The target is A-type ATP synthase subunit E from Candidatus Bathyarchaeota.

Target sequence: MKFWGGEESMSQAVAKLGEEIIEEAKAEAQRRIDKAKEEAEKILAEARAEAERAVEEAKAKAREEAKLAERQRLSEVRRQNALRILEAKNRLISEAFKKAYEKLKSLKVESYAESLVKLLEISIPALGTDSVEIMFNKRDLERQSRLLKGLKVPENIKVNVSKQTIDTIGGFILTSSDGKIRLDQTFEARLEAAERKIKKEISKILFG

Starting nanobody, numbered sequentially along the chain: EVQLVESGGGLVQAGGSLRLSCVASGILYLFDRLAWYRQPPGNERDWVATIRYESTNYADSVKGRFTVSRDNAKNTLYLQMNSLEPEDTATYYCWDSSDDIWGQGTLVTVSS

Structure prediction before any mutation:
Amino acid sequence: MKFWGGEESMSQAVAKLGEEIIEEAKAEAQRRIDKAKEEAEKILAEARAEAERAVEEAKAKAREEAKLAERQRLSEVRRQNALRILEAKNRLISEAFKKAYEKLKSLKVESYAESLVKLLEISIPALGTDSVEIMFNKRDLERQSRLLKGLKVPENIKVNVSKQTIDTIGGFILTSSDGKIRLDQTFEARLEAAERKIKKEISKILFG
Amino acid sequence: EVQLVESGGGLVQAGGSLRLSCVASGILYLFDRLAWYRQPPGNERDWVATIRYESTNYADSVKGRFTVSRDNAKNTLYLQMNSLEPEDTATYYCWDSSDDIWGQGTLVTVSS
């Protein structure tokens, strides 16, 4: 009597147990693959996040460097422009002083005499001596009585006009009798003082 | 700040001529008073000539022989010295009286 069902049933039980062992091994293998994929995705995500941070840090650094370079360039341009403006202003001031020189040179004698007398009346006492000598150019020396008409001088100060002449377009030099005290009130001297003062003040305004 | 540099000095025979130059390394003001001085060997510095814009003045000892002039485009002061005498032997200096600045000097020797 052959147990076809018995042998077939025991063979089916062994085959079924073998299939369960293989399926359990495949399930474990799949869990290991899935875990490796999760770990790989995490490594890639961390690497991408790190790369993004590095790019954003590089961009932020580049922006700060560009801002600094722009401020430095603008500061240099402003300095160069201030120098150009100062040079242009100095040229305009020099041209104005050339015109003032020509205008002073061409004053009518009445206006000139009024200004001269006013300046003498201030300057003679300011010399601080009891004896003063006035030096004129040749033109004014020859016309001194016309120019000095109405000159008012303190009675305690002796005033003389020198026969020595000076090279000037107008004004005078005062000296004490001993020659030790000197006051230059020529138009050239007054123009010098004015030019230096104005150009100095403009330089202060532009550069502080 | 202005710096002044003289040149054009040298040895010349009596009766000869020289032209000294003084170059400014800055902006000279139009009405600044500029001057030439000279220092003979073993002596004090003597005034020679002054220029302010177009106005000039000279020491009596050089009047008629020396001419001071100015070229504003070149920032240069000149001293033209003619009819030189042995007594003109000196170191010549240019001076900006407004800033009280001196050049280094240039030697002029006049032989008999």
């Amino acid at each position: 009597m052959k147990f076809w069902g018995g042998e077939e049933s025991m063979s089916q039980a062994v085959a079924k147990l073998g299939e369960e062992i293989i399926e359990e091994a495949k399930a474990e293998a799949q869990r290991r693959i899935d875990k490796a994929k999760e770990e790989a995705e995490k490594i890639l995500a961390e690497a991408r996040a790190e790369a993004e941070r590095a790019v954003e840090e590089a961009k932020a650094k580049a922006r700060e460097e560009a801002k600094l370079a722009e401020r430095q360039r603008l500061s240099e341009v402003r300095r160069q422009n201030a120098l150009r403006i100062l040079e242009a202003k100095n040229r305009l001031i020099s041209e104005a002083f050339k015109k003032a020189y020509e205008k002073l040179k061409s004053l009518k004698v009445e206006s000139y005499a009024e200004s001269l007398v006013k300046l003498l009346e201030i300057s003679i006492p300011a010399l601080g001596t009891d004896s003063v000598e006035i030096m004129f150019n040749k033109r004014d020396l020859e016309r001194q009585s016309r120019l000095l008409k109405g000159l008012k001088v303190p009675e305690n100060i002796k005033v003389n006009v020198s026969k020595q002449t000076i090279d000037t377009i107008g004004g005078f030099i005062l000296t004490s009798s001993d020659g030790k005290i000197r006051l230059d009130q020529t138009f050239e001297a007054r123009l010098e003082a004015a030019e230096r003062k104005i150009k100095k003040e403009i330089s202060k305004i532009l550069f502080g | 700040e202005v710096q002044l540099v003289e040149s054009g000095g040298g040895l010349v025979q009596a009766g000869g001529s020289l032209r000294l130059s003084c170059v400014a390394s800055g902006i000279l003001y139009l009405f600044d008073r500029l001057a030439w001085y000279r220092q003979p060997p073993g002596n004090e510095r003597d005034w020679v000539a002054t220029i302010r814009y177009e106005s000039t003045n000279y020491a009596d000892s050089v009047k008629g022989r020396f001419t001071v002039s100015r070229d504003n485009a070149k920032n240069t002061l000149y001293l033209q010295m003619n009819s030189l005498e042995p007594e003109d032997t000196a170191t010549y200096y240019c001076w900006d009286s407004s800033d009280d600045i001196w050049g280094q000097g240039t030697l002029v020797t006049v032989s008999s």

Every judgment of binding here rests on computed assessments of predicted structures, with nothing measured.

The first mutant puts phenylalanine in place of Tyr29 and glutamine in place of Arg33, both in the binder's CDR1 loop. Predicted binding is about the same, so the starting design remains the parent. The parent has no reliable placement on the target, leaving no old contacts to compare. In the mutant, Phe29 rests against target Glu195 and Lys199, while Gln33 only grazes target Glu192.

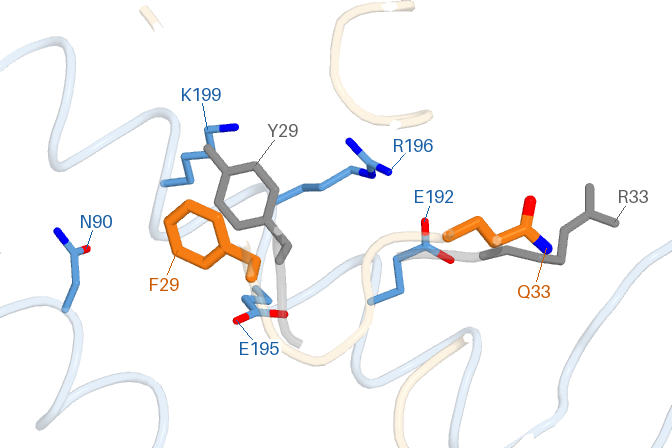
Phenylalanine in place of Tyr29 and glutamine in place of Arg33, with old side chains gray, new ones orange and target residues, including Glu192, Glu195 and Lys199, blue. These views use one predicted model apiece and draw its polar contacts as dashes; some don't hold up in repeat predictions, and the text doesn't count them.

With tyrosine in place of Phe31 in CDR1, the design ranks lower. The mutation adds a hydroxyl to the ring, which can be costly to bury, but neither parent nor mutant is placed reliably enough to show a cause.

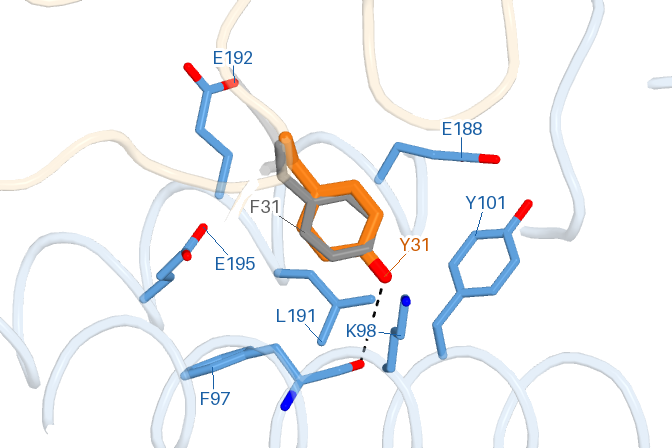
Tyrosine in place of Phe31, with target residues including Phe97, Tyr101 and Leu191.

Serine in place of Asp99, in CDR3, weakens predicted binding. A negative charge gives way to a small neutral side chain. The binding geometry is again uncertain, so contacts cannot explain the loss.

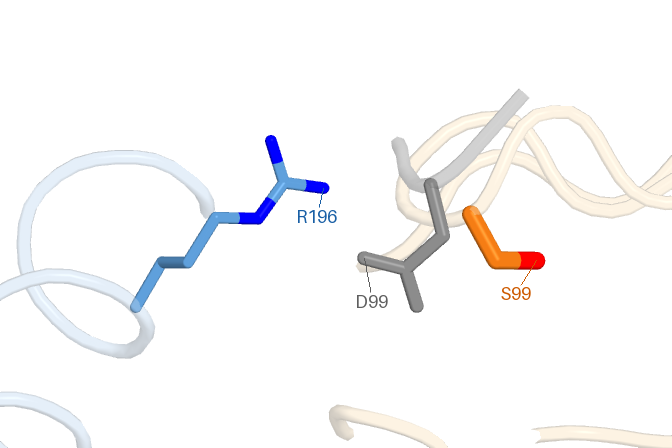
Serine in place of Asp99, with target Arg196.

Aspartate in place of Tyr29 in CDR1, together with serine in place of Tyr53 in CDR2, ranks lower. Two aromatic surfaces are removed, but there is no dependable model of the complex to say which matters. The starting design is still the parent.

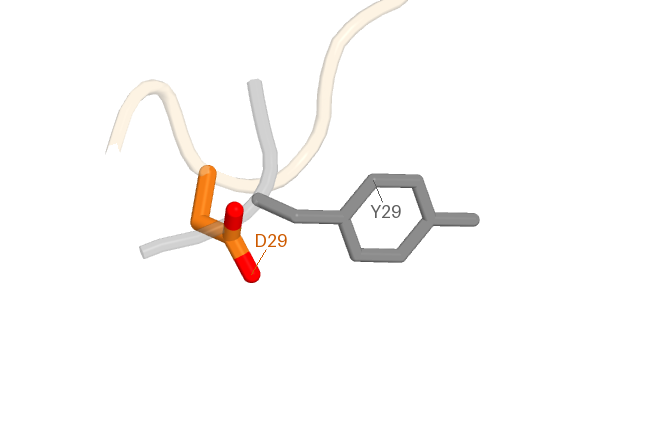
Aspartate in place of Tyr29, with the parent overlaid on the mutant's pose and no target residue near enough to draw.

The next mutant has phenylalanine in place of Ile27 in CDR1 and proline in place of Glu54 in CDR2. Predicted binding is stronger, and this becomes the parent. A defined interface now appears: Phe27 lies against target Leu86, Asn90 and Lys199, and Pro54 against target Tyr101. Both rings offer nonpolar surface that may help seat the loops on the target's helices, though this comparison cannot divide the credit.

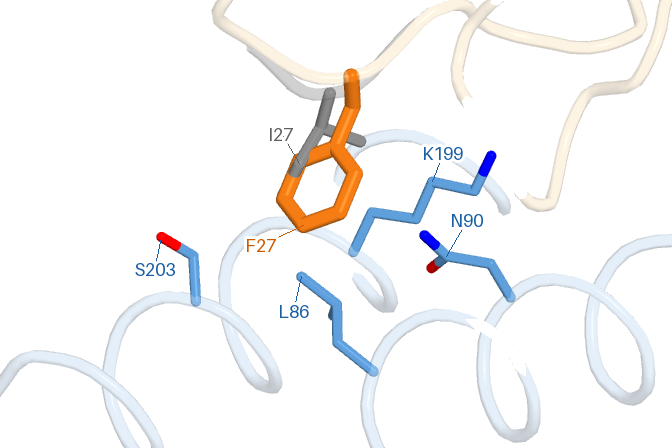
Phenylalanine in place of Ile27, with the parent overlaid on the mutant's pose beside target Leu86, Asn90, Lys199 and Ser203.

Glycine in place of Asp32, in CDR1, ranks higher and is carried forward. The aspartate forms a salt bridge with target Arg196, but also sits close to the negative charge of target Glu192. Glycine makes only glancing contact with Glu192. Meanwhile Arg196 finds new partners in CDR3, through a backbone hydrogen bond with Ser98 and a salt bridge with Asp99. Giving up a salt bridge can apparently pay when it relieves repulsion and another residue takes over the pairing.

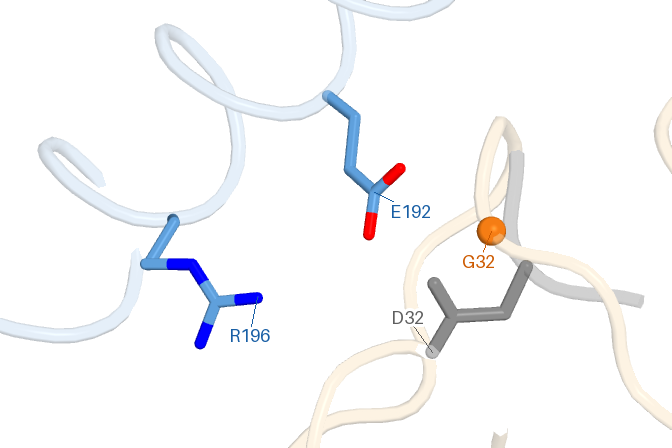
Glycine in place of Asp32, with target Glu192 and Arg196.

With serine in place of Gly32 and glutamate in place of Pro54, predicted binding is far weaker. Serine, like glycine, hardly meets target Glu192. Position 54 trades its packing against target Tyr101 for a negative charge near target Glu102. Binder Phe31 gains contact with target Glu188 but loses its backbone hydrogen bond to Glu195, while binder Leu30 leaves target Lys98 and binder Ser98 loses its hydrogen bond to Glu192. Repulsion at position 54 is a plausible cause, although the serine may contribute too.

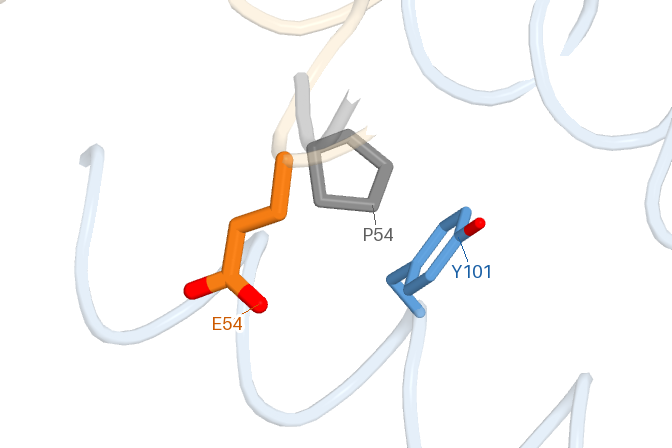
Glutamate in place of Pro54, with target Tyr101.

Proline in place of Phe31, combined with leucine in place of Asp99, ranks far lower. In the parent, Phe31 nestles among target Phe97, Tyr101, Leu191 and Glu192, and its backbone hydrogen bonds to Glu195. Binder Asp99 pairs with target Arg196. Proline has neither an aromatic ring nor a backbone NH, and leucine has no charge, so either mutation could explain why the mutant has no reliable placement.

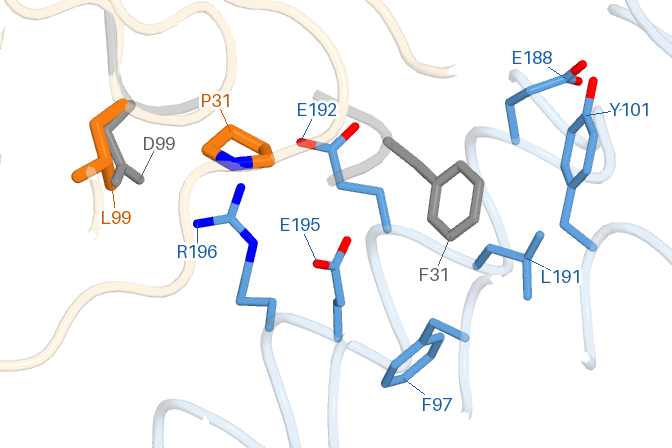
Proline in place of Phe31 and leucine in place of Asp99, overlaid on the parent's pose with target residues including Phe97, Tyr101, Glu195 and Arg196.

Isoleucine in place of Phe27 restores the starting residue, and predicted binding is weaker. The phenylalanine reaches both Asn90 and Lys199 of the target, whereas isoleucine keeps only Lys199. This isolates one of the earlier paired mutations and suggests that the larger ring helps by spanning the two sites.

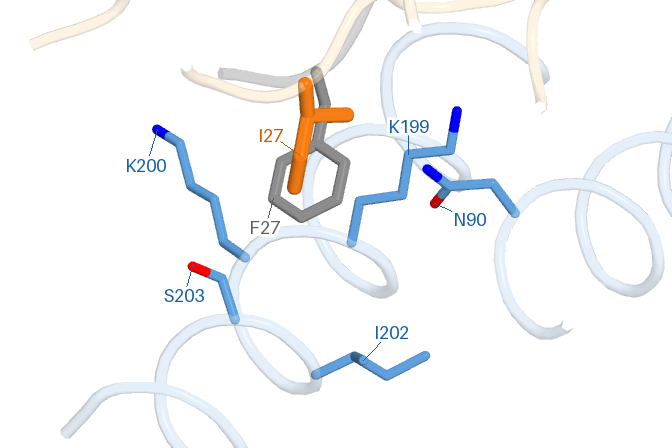
Isoleucine in place of Phe27, with target residues including Asn90, Lys199 and Ser203.

Aspartate in place of Leu34, in CDR1, ranks higher and gives the new parent. Neither side chain makes consistent contact with the target, but binder Leu30 now also rests on target Phe97. The effect may be indirect, through the shape of the loop, and the contacts do not reveal why aspartate is preferred.

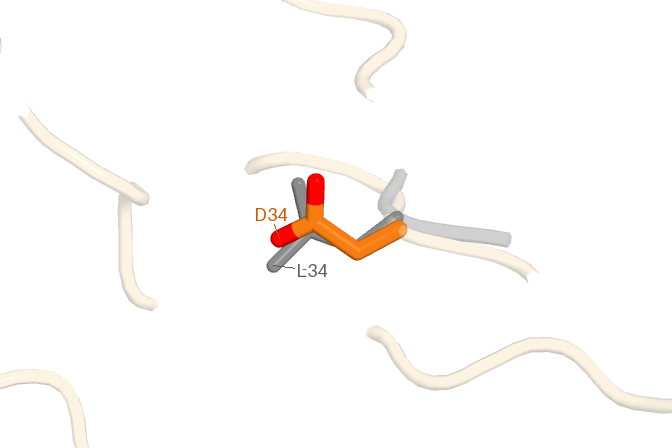
Aspartate in place of Leu34, with no target residue near enough to draw.

With tyrosine in place of Arg52 in CDR2, predicted binding is much weaker. The arginine forms a salt bridge with target Glu192, which a neutral tyrosine cannot reproduce, and the mutant's position on the target becomes uncertain. This charge pair probably helps anchor the binder.

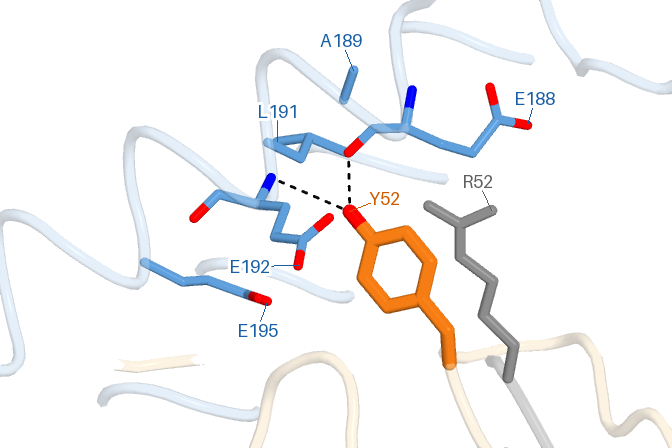
Tyrosine in place of Arg52, with target residues including Glu188, Glu192 and Glu195.

Glycine in place of Leu30, in CDR1, ranks far lower. The leucine lies against target Phe97 and Lys98 and makes a backbone hydrogen bond to Glu195, whereas glycine merely brushes target Glu195 and Lys199. The binder shifts: its Phe31 picks up target Lys98, and its Tyr29 comes away from target Glu195, Arg196 and Lys199. Lost hydrophobic bulk and added backbone freedom probably unsettle this stretch of the loop.

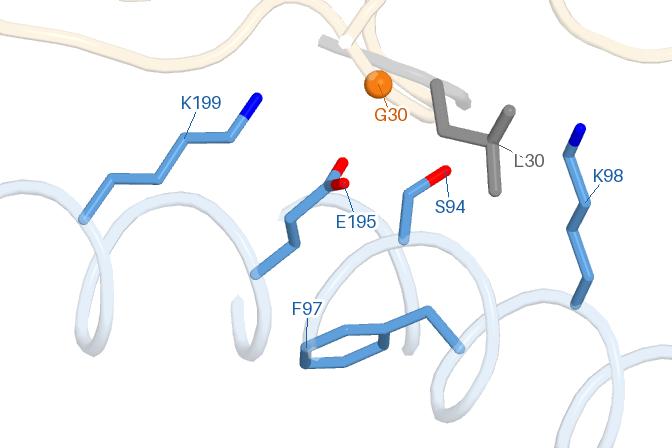
Glycine in place of Leu30, with target residues including Phe97, Lys98 and Glu195.

Glutamate in place of Gly32 greatly weakens predicted binding. The parent's glycine sits lightly beside target Glu192, while the mutant cannot be placed with confidence. Both acidic residues tried here fare worse than glycine, which fits repulsion from Glu192, though a lack of room for a side chain fits as well.

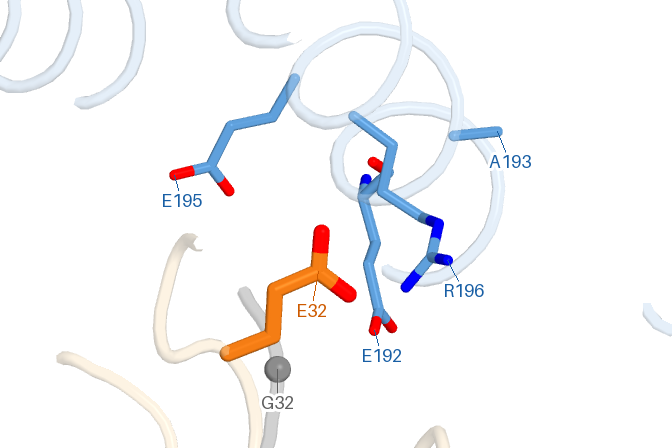
Glutamate in place of Gly32, overlaid on the parent's pose with target Glu192, Ala193, Glu195 and Arg196.

A mutant with glutamine in place of Phe27 and tyrosine in place of Asp99 ranks lower. In the current parent, Phe27 contacts target Asn90, Lys199 and Ser203. Glutamine keeps Lys199 and hydrogen bonds to Asn90, but loses Ser203. Tyr99 finds no lasting partner, and target Arg196 loses both the salt bridge and the backbone hydrogen bond with binder Ser98. The new hydrogen bond seems too little compensation, though the two mutations cannot be judged separately.

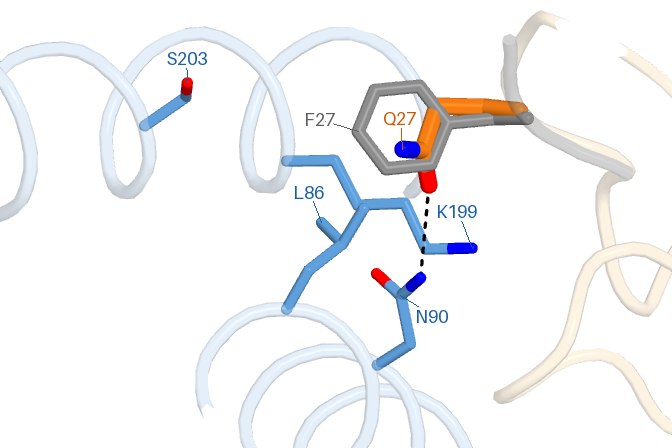
Glutamine in place of Phe27, with target Leu86, Asn90, Lys199 and Ser203.

With tyrosine in place of Phe27 and valine in place of Pro54, predicted binding is far weaker. Valine keeps proline's contact with target Tyr101, but Tyr27 lies against target Leu86 instead of Asn90, Lys199 and Ser203. Binder Leu28 loses its backbone hydrogen bond to Lys199, and binder Leu30 and Lys74 part from target Phe97 and Glu87, respectively. The added hydroxyl may redirect the ring and disturb CDR1, but losing proline's rigidity could also matter.

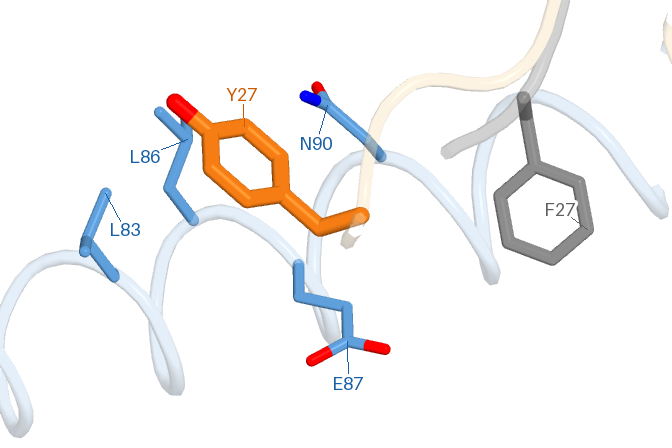
Tyrosine in place of Phe27, with the parent overlaid on the mutant's pose beside target Leu83, Leu86, Glu87 and Asn90.

The best design overall has phenylalanine in place of Ile27, glycine in place of Asp32, aspartate in place of Leu34 and proline in place of Glu54. It ranks far higher than the start, and its interface is predicted with moderate confidence.

Final sequence: EVQLVESGGGLVQAGGSLRLSCVASGFLYLFGRDAWYRQPPGNERDWVATIRYPSTNYADSVKGRFTVSRDNAKNTLYLQMNSLEPEDTATYYCWDSSDDIWGQGTLVTVSS

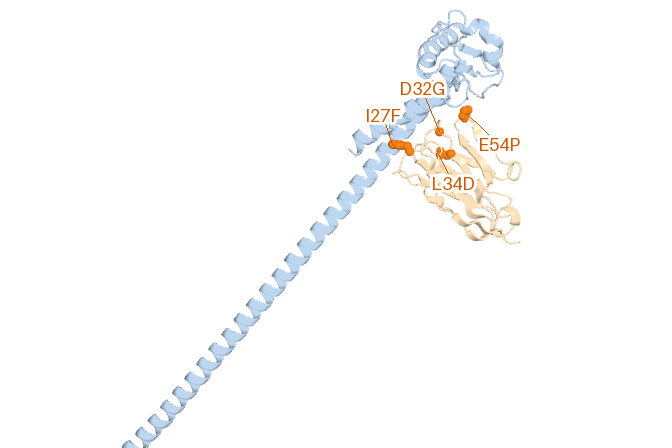
The whole final complex, with the target pale blue, the binder pale orange and the side chains that differ from the start as orange spheres.

On this helical surface, the predictions favor a CDR1 rich in large hydrophobic side chains: Phe27 spanning target Asn90 and Lys199, Leu30 on target Phe97 and Lys98, and Phe31 among target Phe97, Tyr101 and Leu191. Binder Tyr29 adds packing, and the loop's backbone hydrogen bonds to target Glu195 and Lys199. Binder Tyr53 and Pro54 cover target Tyr101, and framework residues Ala73 and Lys74 meet target Glu87, though none of these four is tested alone.

The predictions also favor complementary charges, with binder Arg52 facing target Glu192 and binder Asp99 facing target Arg196, supported by hydrogen bonds from binder Ser98. Glycine is preferred at binder position 32 and, for less clear reasons, aspartate at 34. The changes to avoid are acidic side chains near target Glu192 and possibly Glu102, smaller or more polar replacements at binder positions 27, 30 and 31, and the loss of either salt bridge.